Minibinder design against an AbiEii/AbiGii family nucleotidyl transferase

The target was a nucleotidyl transferase of the AbiEii/AbiGii toxin family from an uncultured Sphaerochaeta species. Its sequence, possibly one domain of the protein, was: MNLKELTEQERVDIQSFISETFPAMPFSTRPFTVKIVPAARTFLEKAFLLHEEFHKPTSEMRTNRMSRHLYDLEKMMDTPIAHKAIQDRNLYNEIVTHRKKYIGLKGFDYASLAPEHTNFIPPTAISHHWKRDYQAMRENIIYGPSIDYETLIKRIRILNVRFNQSAMVIKIE

The site combined a largely hydrophobic helix and loop near the target's N-terminus with a neighbouring charged surface. The starting binder had 79 residues in three helices: SPNLEFAAALIQYLADNAEGFLSGMLKQGASIKEFVELMIKVIRHFLKPRVSKKLLKRYEREQKEYFTKFAEQYVKENQ

Modelled complex:
């Protein structure tokens, strides 16, 4: 069972409302410069969001409502869209550039999002908190069977390797 | 239910983007209070036609607490 994702139209409607309500919001109206398949963007942004979070000092890492992104990545990782997104250098770089400009995390090196450096594996120091958040999500939001946290992390490690290995396949064309 | 699924998706979207929204608002001179009010306005606007009044008030209360704590921690660590 897959958790609902916002459609592109729903996302646009929400962003439009935010822009109307707070017109000074600088990033809500910036279009991407390339055509973007919404699912491909969502997939990469979830990986980048996790990478960014796990590169904060441990005391600053969020846990509440964050483990869903690991679940969503696992559900998407074997889809054709996910495979294509990892290999699409223009899309990849456009999203990184957009995140740097509009999120701009203090103290974070956006060059670290390069495929060879991307790391979205929860650090051992926070595993207990993230496991607990994941268990709460399984109980309250996911209905029916779901994989346990340890199996989820094994799958996420496989996905992270796919990101890192995509840097080594620059001559596929 | 489709409406409850949308509510969960909206709330997750706001949480995922909270840091960017807050950072952008602070750079424009907005306060934590204004950030939290924006989050609640979004929730109210999109969930009013989709969930009961009782459930909407619960979402608003819970999300106000969440986004207030988030923003206070963010400012403490980054300002």
């Amino acid at each position: 069972m897959n958790l609902k994702e916002l459609t592109e139209q729903e996302r646009v409607d929400i962003q439009s409302f935010i822009s109307e309500t707070f017109p000074a919001m600088p990033f809500s109206t910036r279009p991407f410069t390339v055509k973007i398949v919404p699912a491909a963007r969502t997939f990469l942004e979830k990986a980048f969001l996790l990478h960014e979070e796990f590169h904060k000092p441990t005391s600053e890492m969020r846990t509440n409502r964050m483990s869903r992104h690991l679940y969503d990545l696992e559900k998407m990782m074997d889809t054709p869209i996910a495979h294509k997104a990892i290999q699409d250098r223009n899309l990849y770089n456009e999203i990184v550039t957009h995140r740097k400009k509009y999120i701009g995390l203090k103290g974070f090196d956006y060059a670290s999002l390069a495929p060879e450096h991307t790391n979205f594996i929860p650090p051992t120091a926070i595993s207990h908190h993230w496991k607990r958040d994941y268990q709460a999500m399984r109980e309250n939001i996911i209905y029916g069977p779901s994989i346990d946290y340890e199996t989820l992390i094994k799958r996420i490690r496989i996905l992270n390797v796919r990101f890192n290995q995509s840097a080594m396949v620059i001559k596929i064309e | 239910s489709p409406n409850l699924e949308f509510a969960a998706a909206l709330i997750q979207y706001l949480a995922d983007n909270a840091e960017g929204f807050l950072s952008g608002m602070l750079k424009q001179g907005a306060s934590i209070k204004e950030f939290v009010e924006l989050m609640i306005k979004v929730i109210r606007h999109f969930l009013k036609p989709r969930v009961s009044k009782k459930l909407l008030k619960r979402y608003e209360r819970e999300q106000k607490e969440y986004f207030t704590k988030f923003a206070e921690q963010y400012v403490k660590e980054n300002q």

On the target, Leu6, Ile14, Phe17, Ile18, Phe22, Met25 and Phe27 formed the hydrophobic side, while Lys56, Glu60, Arg62, Arg65 and His69 lined the polar side. All structures and binding changes below were computed by a model, not measured. Each design was built on and compared with the current lead, initially the starting binder.

Design 1 made the edit Asp16Gly in the binder's first helix, where the aspartate had rested against target Leu49 and hydrogen-bonded to target His69. The sequence containing Asp16Gly was predicted to bind more loosely. Glycine held no consistent contact, and the binder moved on the target, suggesting that the hydrogen bond had helped to position the helix.

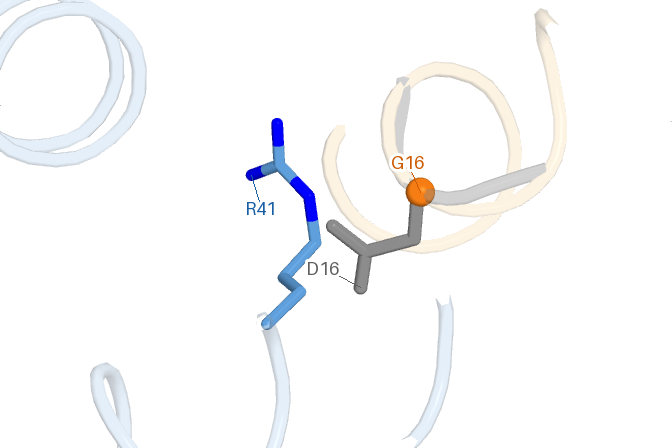
Asp16Gly with target Arg41, the old binder laid onto the new pose, with the old side chain in gray, the new residue in orange and the target residue in blue. Each close-up shows one of several predicted models, with close polar atoms joined by dashes; the text counts only contacts that most of the models share.

Design 2 made Gln63Gly in the third helix, where the glutamine had hydrogen-bonded to target Arg65. The model indicated impaired binding and could not place the binder reliably. Glycine has no side chain to reach the arginine and also tends to destabilize helices, so either effect may have contributed.

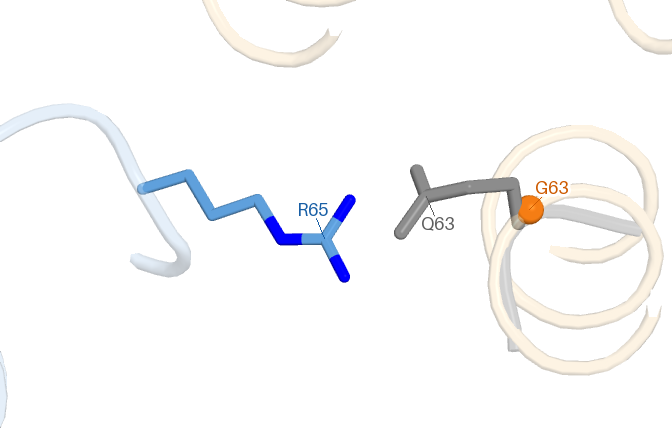
Gln63Gly with target Arg65, the variant laid onto the earlier pose.

Design 3 combined Phe6Asn, Gln63Trp and Glu77Tyr. Binder Phe6 had touched target Lys4, Leu6 and Glu10, Gln63 had bonded to target Arg65, and Glu77 had sat beside target Glu60. Together the edits pushed predicted binding sharply downward, leaving no dependable pose. Losing the aromatic cover over Leu6 was one plausible cause, though the edits could not be judged separately.

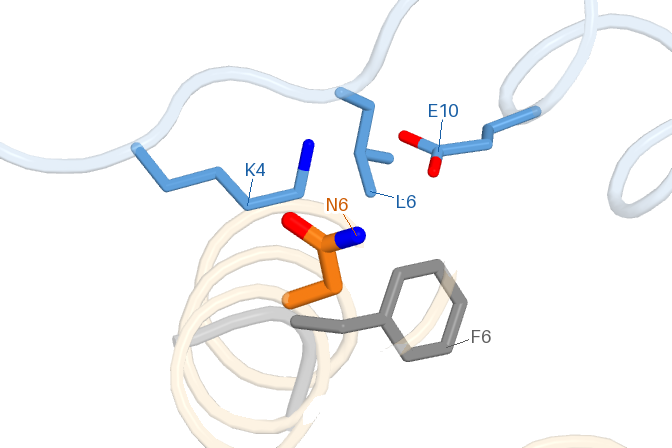
Phe6Asn with target Lys4, Leu6 and Glu10, the variant laid onto the earlier pose.

Design 4 made Phe46Val in the second helix, where the ring had lain across target Asp13, Ile14 and Phe17. With this edit on the binder, modelled binding was far down against the current lead, and the placement became uncertain. Valine was probably too short to span that stretch of target helix, and its branched side chain is less suited to a helical backbone.

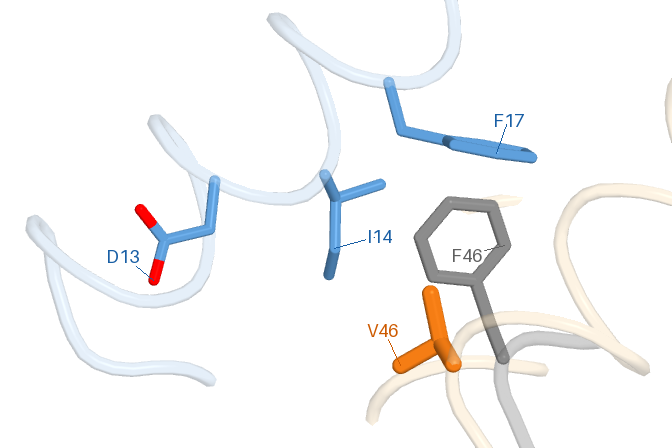
Phe46Val with target Asp13, Ile14 and Phe17.

Design 5 combined Phe21Leu, Phe46Leu and Phe70Ile. Binder Phe21 had nestled among target Ile18, Met25 and Phe27, Phe46 had covered target Asp13, Ile14 and Phe17, and Phe70 had leaned on target Arg62. This sequence was predicted to bind much more loosely, with no settled position. All the replacements were hydrophobic, which suggested that ring size or shape mattered at one or more of these positions.

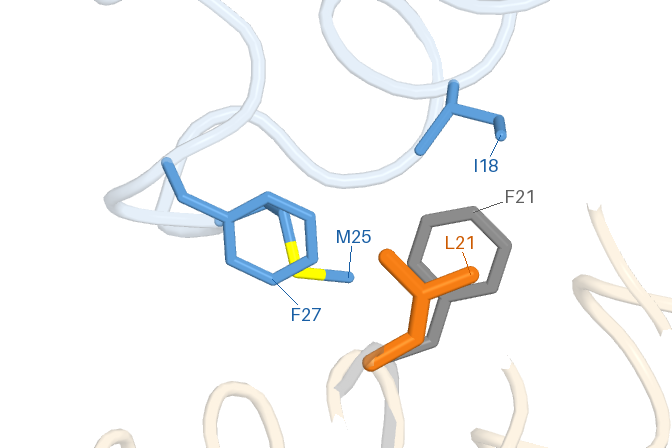
Phe21Leu with target Ile18, Met25 and Phe27, the variant laid onto the earlier pose.

Design 6 made Glu77Arg near the end of the third helix, where the glutamate had touched the likewise negative target Glu60. The model reported improved binding, and this design became the current lead. Arg77 formed a salt bridge with Glu60 and also touched target Lys56, despite their shared positive charge. Elsewhere, binder Gln12 gained contact with target His69, and binder Asn78 with target Lys106. Replacing repulsion from Glu60 with attraction was the likely benefit.

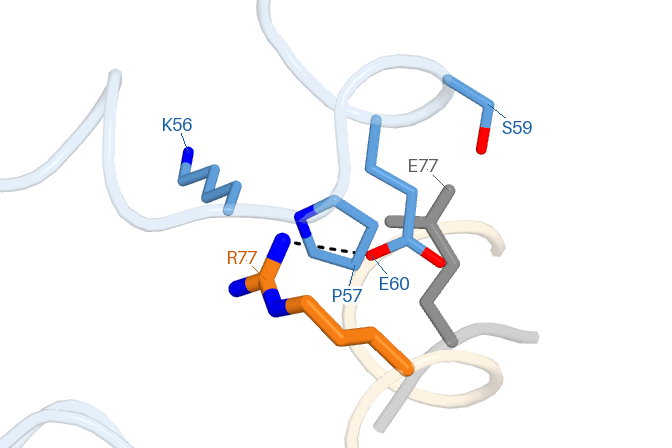
Glu77Arg with target Lys56, Pro57, Ser59 and Glu60.

Design 7 made Leu10Met in the first helix, where leucine had met target Ile14. The edit pushed computed binding downward. Methionine still reached Ile14, but binder Gln12 lost target His69, and binder Arg77 no longer held its charge near target Lys56. These contacts did not clearly explain the decline, although the more flexible methionine may have fitted less snugly.

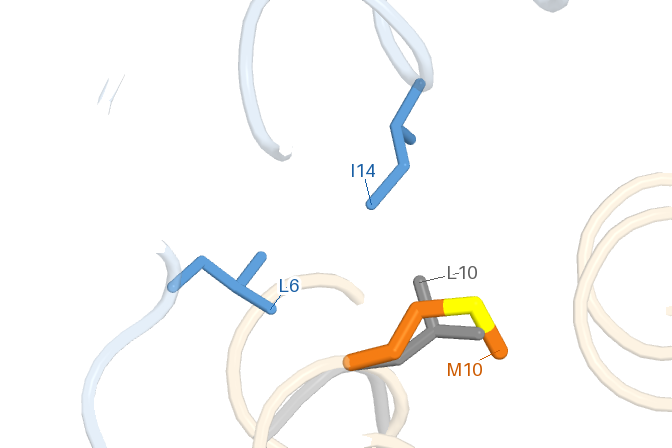
Leu10Met with target Leu6 and Ile14.

Design 8 made Gln28Ser at the end of the first helix, where glutamine had touched target Phe22 and Ala24. With Gln28Ser on the binder, predicted binding was about level with the current lead, and the edit was not kept. Serine retained Phe22 and gave up Ala24, so the latter contact seemed to matter little.

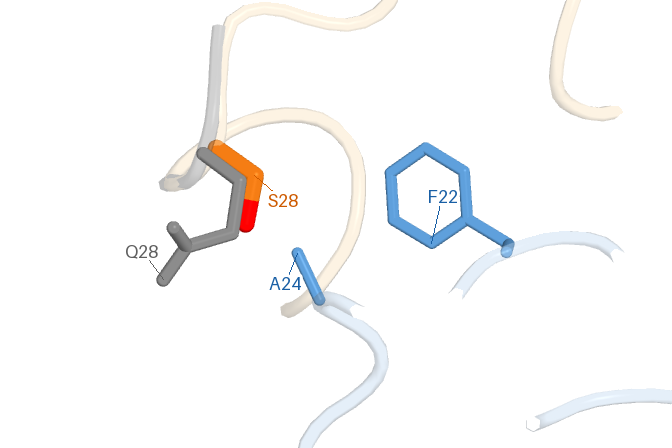
Gln28Ser with target Phe22 and Ala24.

Design 9 made Arg77Tyr, replacing the arginine that had paired with target Glu60 and touched target Lys56. The sequence containing Arg77Tyr was expected to bind more loosely. Tyrosine lay against target Lys56, Pro57 and Glu60, but the binder shifted and its Glu19 lost target Leu105. The ring's packing apparently did not make up for the lost salt bridge and the altered fit.

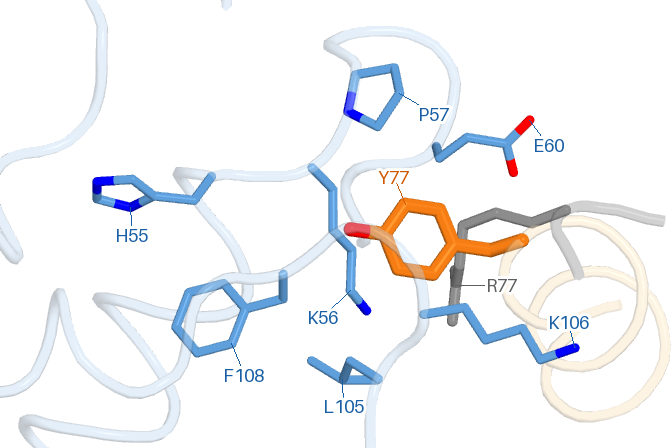
Arg77Tyr with target His55, Lys56, Pro57, Glu60, Leu105, Lys106 and Phe108.

Design 10 combined Glu19Val, Phe21Ile and Gln63Met. Binder Glu19 had formed a salt bridge with target Lys56, near target Glu53 and Leu105. Phe21 had contacted target Ile18, Met25 and Phe27, and Gln63 had bonded to target Arg65. The model indicated severely impaired binding and gave no trustworthy pose. Polar partners and an aromatic ring disappeared together, and any of those losses could have been responsible.

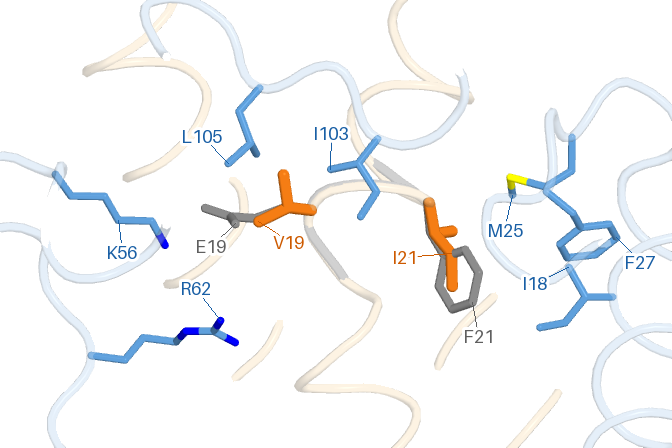
Phe21Ile and Glu19Val with target Ile18, Met25, Phe27, Lys56, Arg62, Ile103 and Leu105, the variant laid onto the earlier pose.

Design 11 combined Ala9Arg, Gln73Asn and Arg77Leu. Binder Ala9 had sat against target Lys4 and Leu6, Gln73 had lacked a regular partner, and Arg77 had paired with target Glu60. The edits drove predicted binding steeply downward, and the binder's position was unresolved. Arginine at position 9 may have crowded the interface and repelled Lys4, while leucine at 77 could not form a salt bridge.

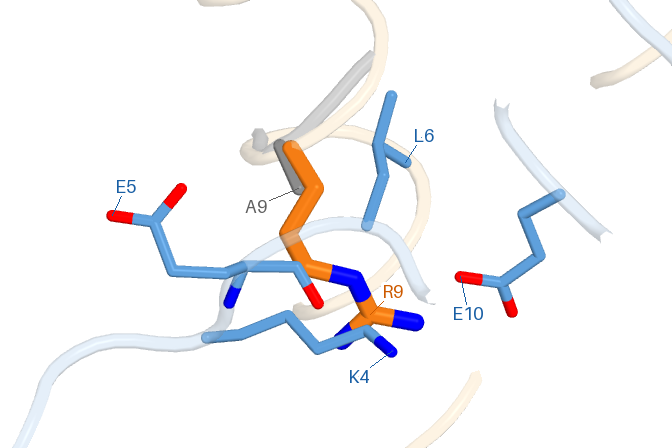
Ala9Arg with target Lys4, Glu5, Leu6 and Glu10, the variant laid onto the earlier pose.

Design 12 combined Phe6His, Gly24Ile and Met25Trp in the first helix. Binder Phe6 had touched target Leu6 and Glu10, Gly24 had grazed target Pro26, and binder Met25 had met the target's Phe22 and Met25. With these edits, modelled binding fell far below the current lead, and no reliable arrangement emerged. A more polar ring at 6 or extra bulk at 24 and 25 might have been the cause.

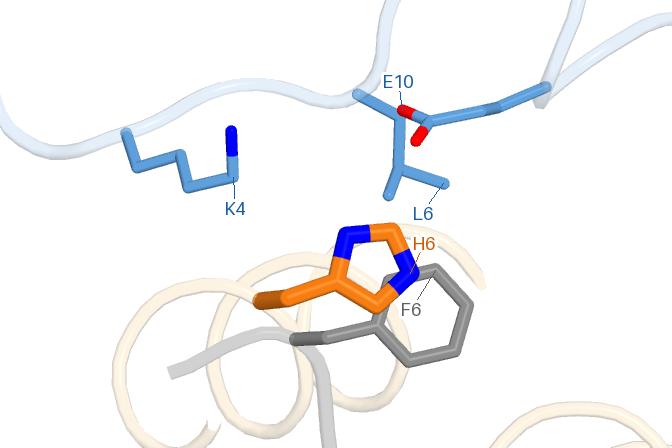
Phe6His with target Lys4, Leu6 and Glu10.

Design 13 combined Glu19Asp, Phe21Tyr and Arg77Gln. Binder Glu19 and Arg77 had formed salt bridges with target Lys56 and Glu60 respectively, and Phe21 had touched target Ile18, Met25 and Phe27. This sequence was predicted to bind far more loosely. In a shifted pose, Asp19 and Gln77 had no stable partners, and Tyr21 missed Phe27. Binder Gln12 lost target Arg65 and His69, and the backbone of binder Ala15 lost its bond to target Arg62. A shorter acid and a hydroxyl in a hydrophobic patch were plausible problems, but neither was tested alone.

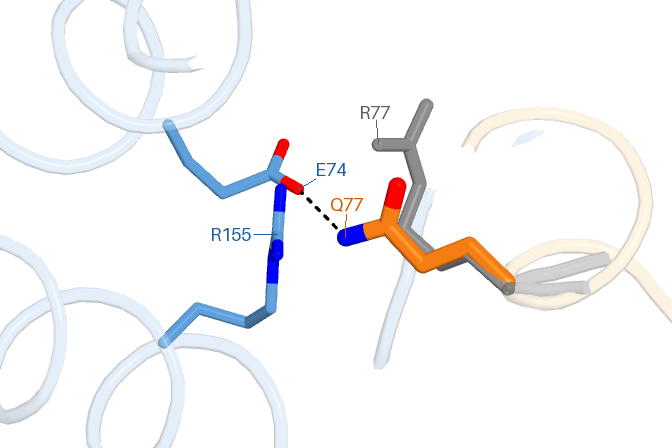
Arg77Gln with target Glu74 and Arg155, the old binder laid onto the new pose.

Design 14 combined Ser23Glu, His45Lys and Gln63Arg. Binder Ser23 had brushed target Ile103 and Gly104, His45 had rested on target Phe17, and Gln63 had bonded to target Arg65. The model reported impaired binding. The binder moved, with its Lys45 and Lys41 touching Phe17, but Glu23 and Arg63 found no lasting contacts, and its Gln12 lost target Arg65, Arg68 and His69. Repulsion between the new Arg63 and target Arg65 may have contributed.

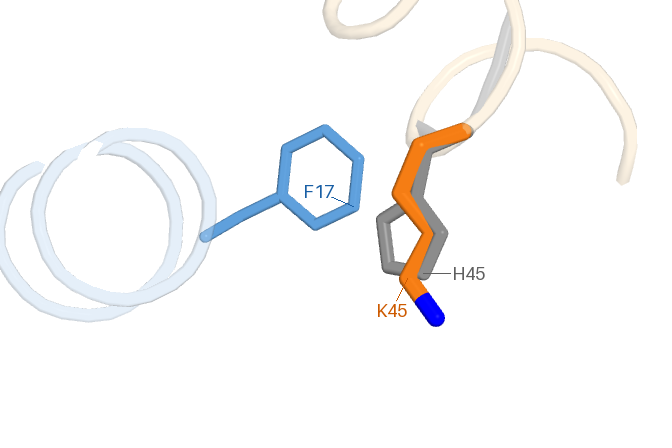
His45Lys with target Phe17, the old binder laid onto the new pose.

Design 15 made Gln63Glu, again replacing the hydrogen-bond partner of target Arg65. The edit pushed predicted binding upward and joined Glu77Arg in the current lead. Glu63 formed a salt bridge with Arg65. Glutamate has nearly the same shape and reach as glutamine, so it probably added charge attraction without disturbing the fit, something glycine, tryptophan, methionine and arginine could not offer.

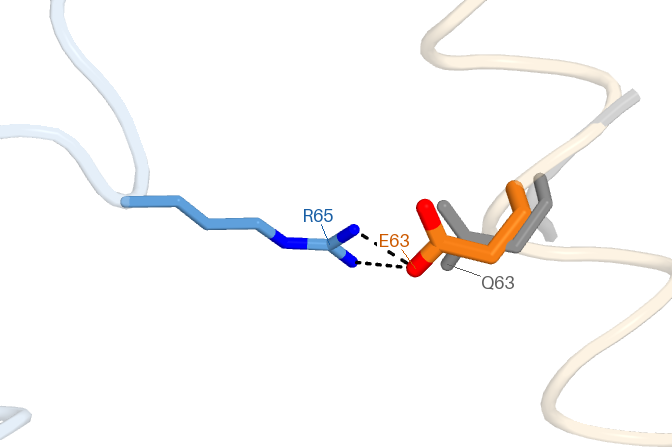
Gln63Glu with target Arg65.

Design 16 combined Asp16Thr, Gly24Phe and Val42Ile. Binder Asp16 had touched target Leu49 and bonded to His69, Gly24 had skimmed target Pro26, and Val42 had contacted target Phe17 and Ile18. With these edits, computed binding was far down against the current lead. Phe24 spread over target Phe22, Ala24, Met25 and Pro26, Ile42 kept valine's partners, and contacts appeared elsewhere with target Lys4, Phe17 and Lys106. Thr16, however, scarcely reached Leu49 and His69. As in design 1, the lost hydrogen bond may have mattered, here despite added packing.

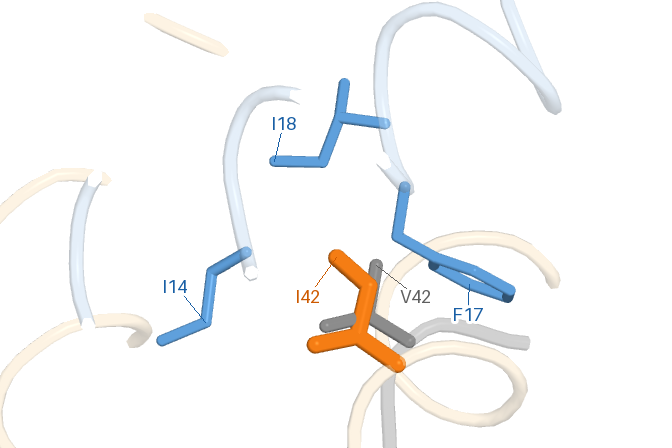
Val42Ile with target Ile14, Phe17 and Ile18.

Design 17 combined Ser23Gln, Phe46Trp and Arg77Gln. In the current lead, Ser23 had grazed target Ile103, Phe46 had covered target Asp13, Ile14 and Phe17, and Arg77 had touched target Glu60, by then without a salt bridge. The sequence containing these edits was predicted to bind more tightly and became the current lead.

Gln23 hydrogen-bonded to the backbone of target Gly104 and Lys106 and lay along Leu105. Trp46 kept Asp13 and Ile14, while binder Lys41 picked up Phe17. Gln77 stayed against Glu60 and bonded to target Ser59. Binder Ala9 also gained target Glu5, and binder Tyr13 lost target Ile14. The new backbone bonds were a plausible source of the gain, although no edit was isolated.

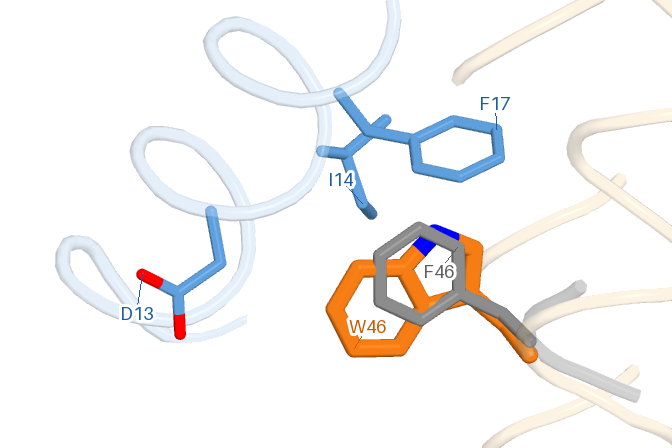
Phe46Trp with target Asp13, Ile14 and Phe17.

Design 18 combined Gly20Ile, Met25Lys and Tyr66Glu. Binder Gly20 had lightly contacted target Pro26, Ile103 and Leu105, binder Met25 had met the target's Phe22 and Met25, and Tyr66 had leaned on target Arg65. The model indicated greatly impaired binding, with no convincing placement. Crowding at 20, a charge on the hydrophobic patch at 25 and loss of the ring at 66 were all possible causes.

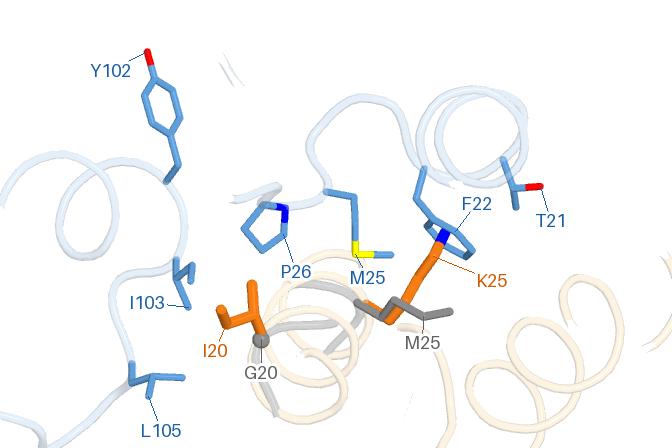
Met25Lys and Gly20Ile with target Thr21, Phe22, Met25, Pro26, Tyr102, Ile103 and Leu105, the variant laid onto the earlier pose.

The best design overall was design 17, which carried Ser23Gln, Phe46Trp, Gln63Glu and Glu77Gln relative to the start. It had a confidently modelled interface and was predicted to bind far better than the starting binder. Its sequence was: SPNLEFAAALIQYLADNAEGFLQGMLKQGASIKEFVELMIKVIRHWLKPRVSKKLLKRYEREEKEYFTKFAEQYVKQNQ

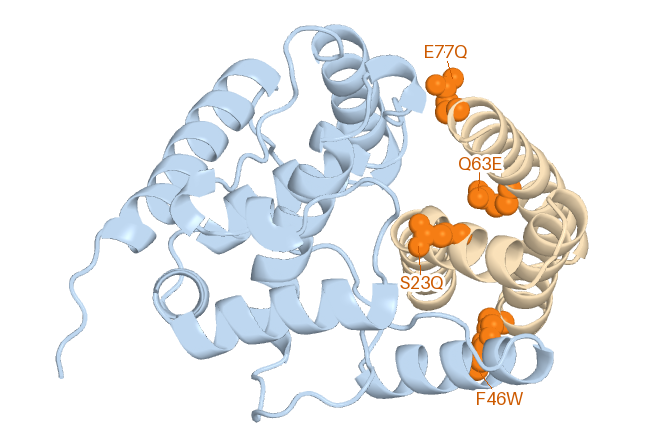
The final complex, with the target in pale blue, the binder in pale orange and the side chains that differ from the start as orange spheres.

On the target's hydrophobic side, the predictions favored a large aromatic at binder position 46 and leucine over methionine at 10, while position 28 tolerated a smaller residue. Evidence from combined edits alone also supported keeping binder Phe6, Phe21 and Met25, small residues at 9, 20 and 24, and the rings at 66 and 70 that met target arginines.

On the polar side, the predictions favored aspartate at binder position 16 for target His69 and glutamate at 63 for target Arg65. At 77, arginine did better than glutamate or tyrosine beside target Glu60, and glutamine served in the best design. Less directly, they favored glutamate at 19 for target Lys56 and glutamine at 23 for the target backbone at Gly104 and Lys106. They argued against shrinking the aromatic residues, shortening the polar side chains that bonded to the target, and facing target Glu60 or Arg65 with a like charge.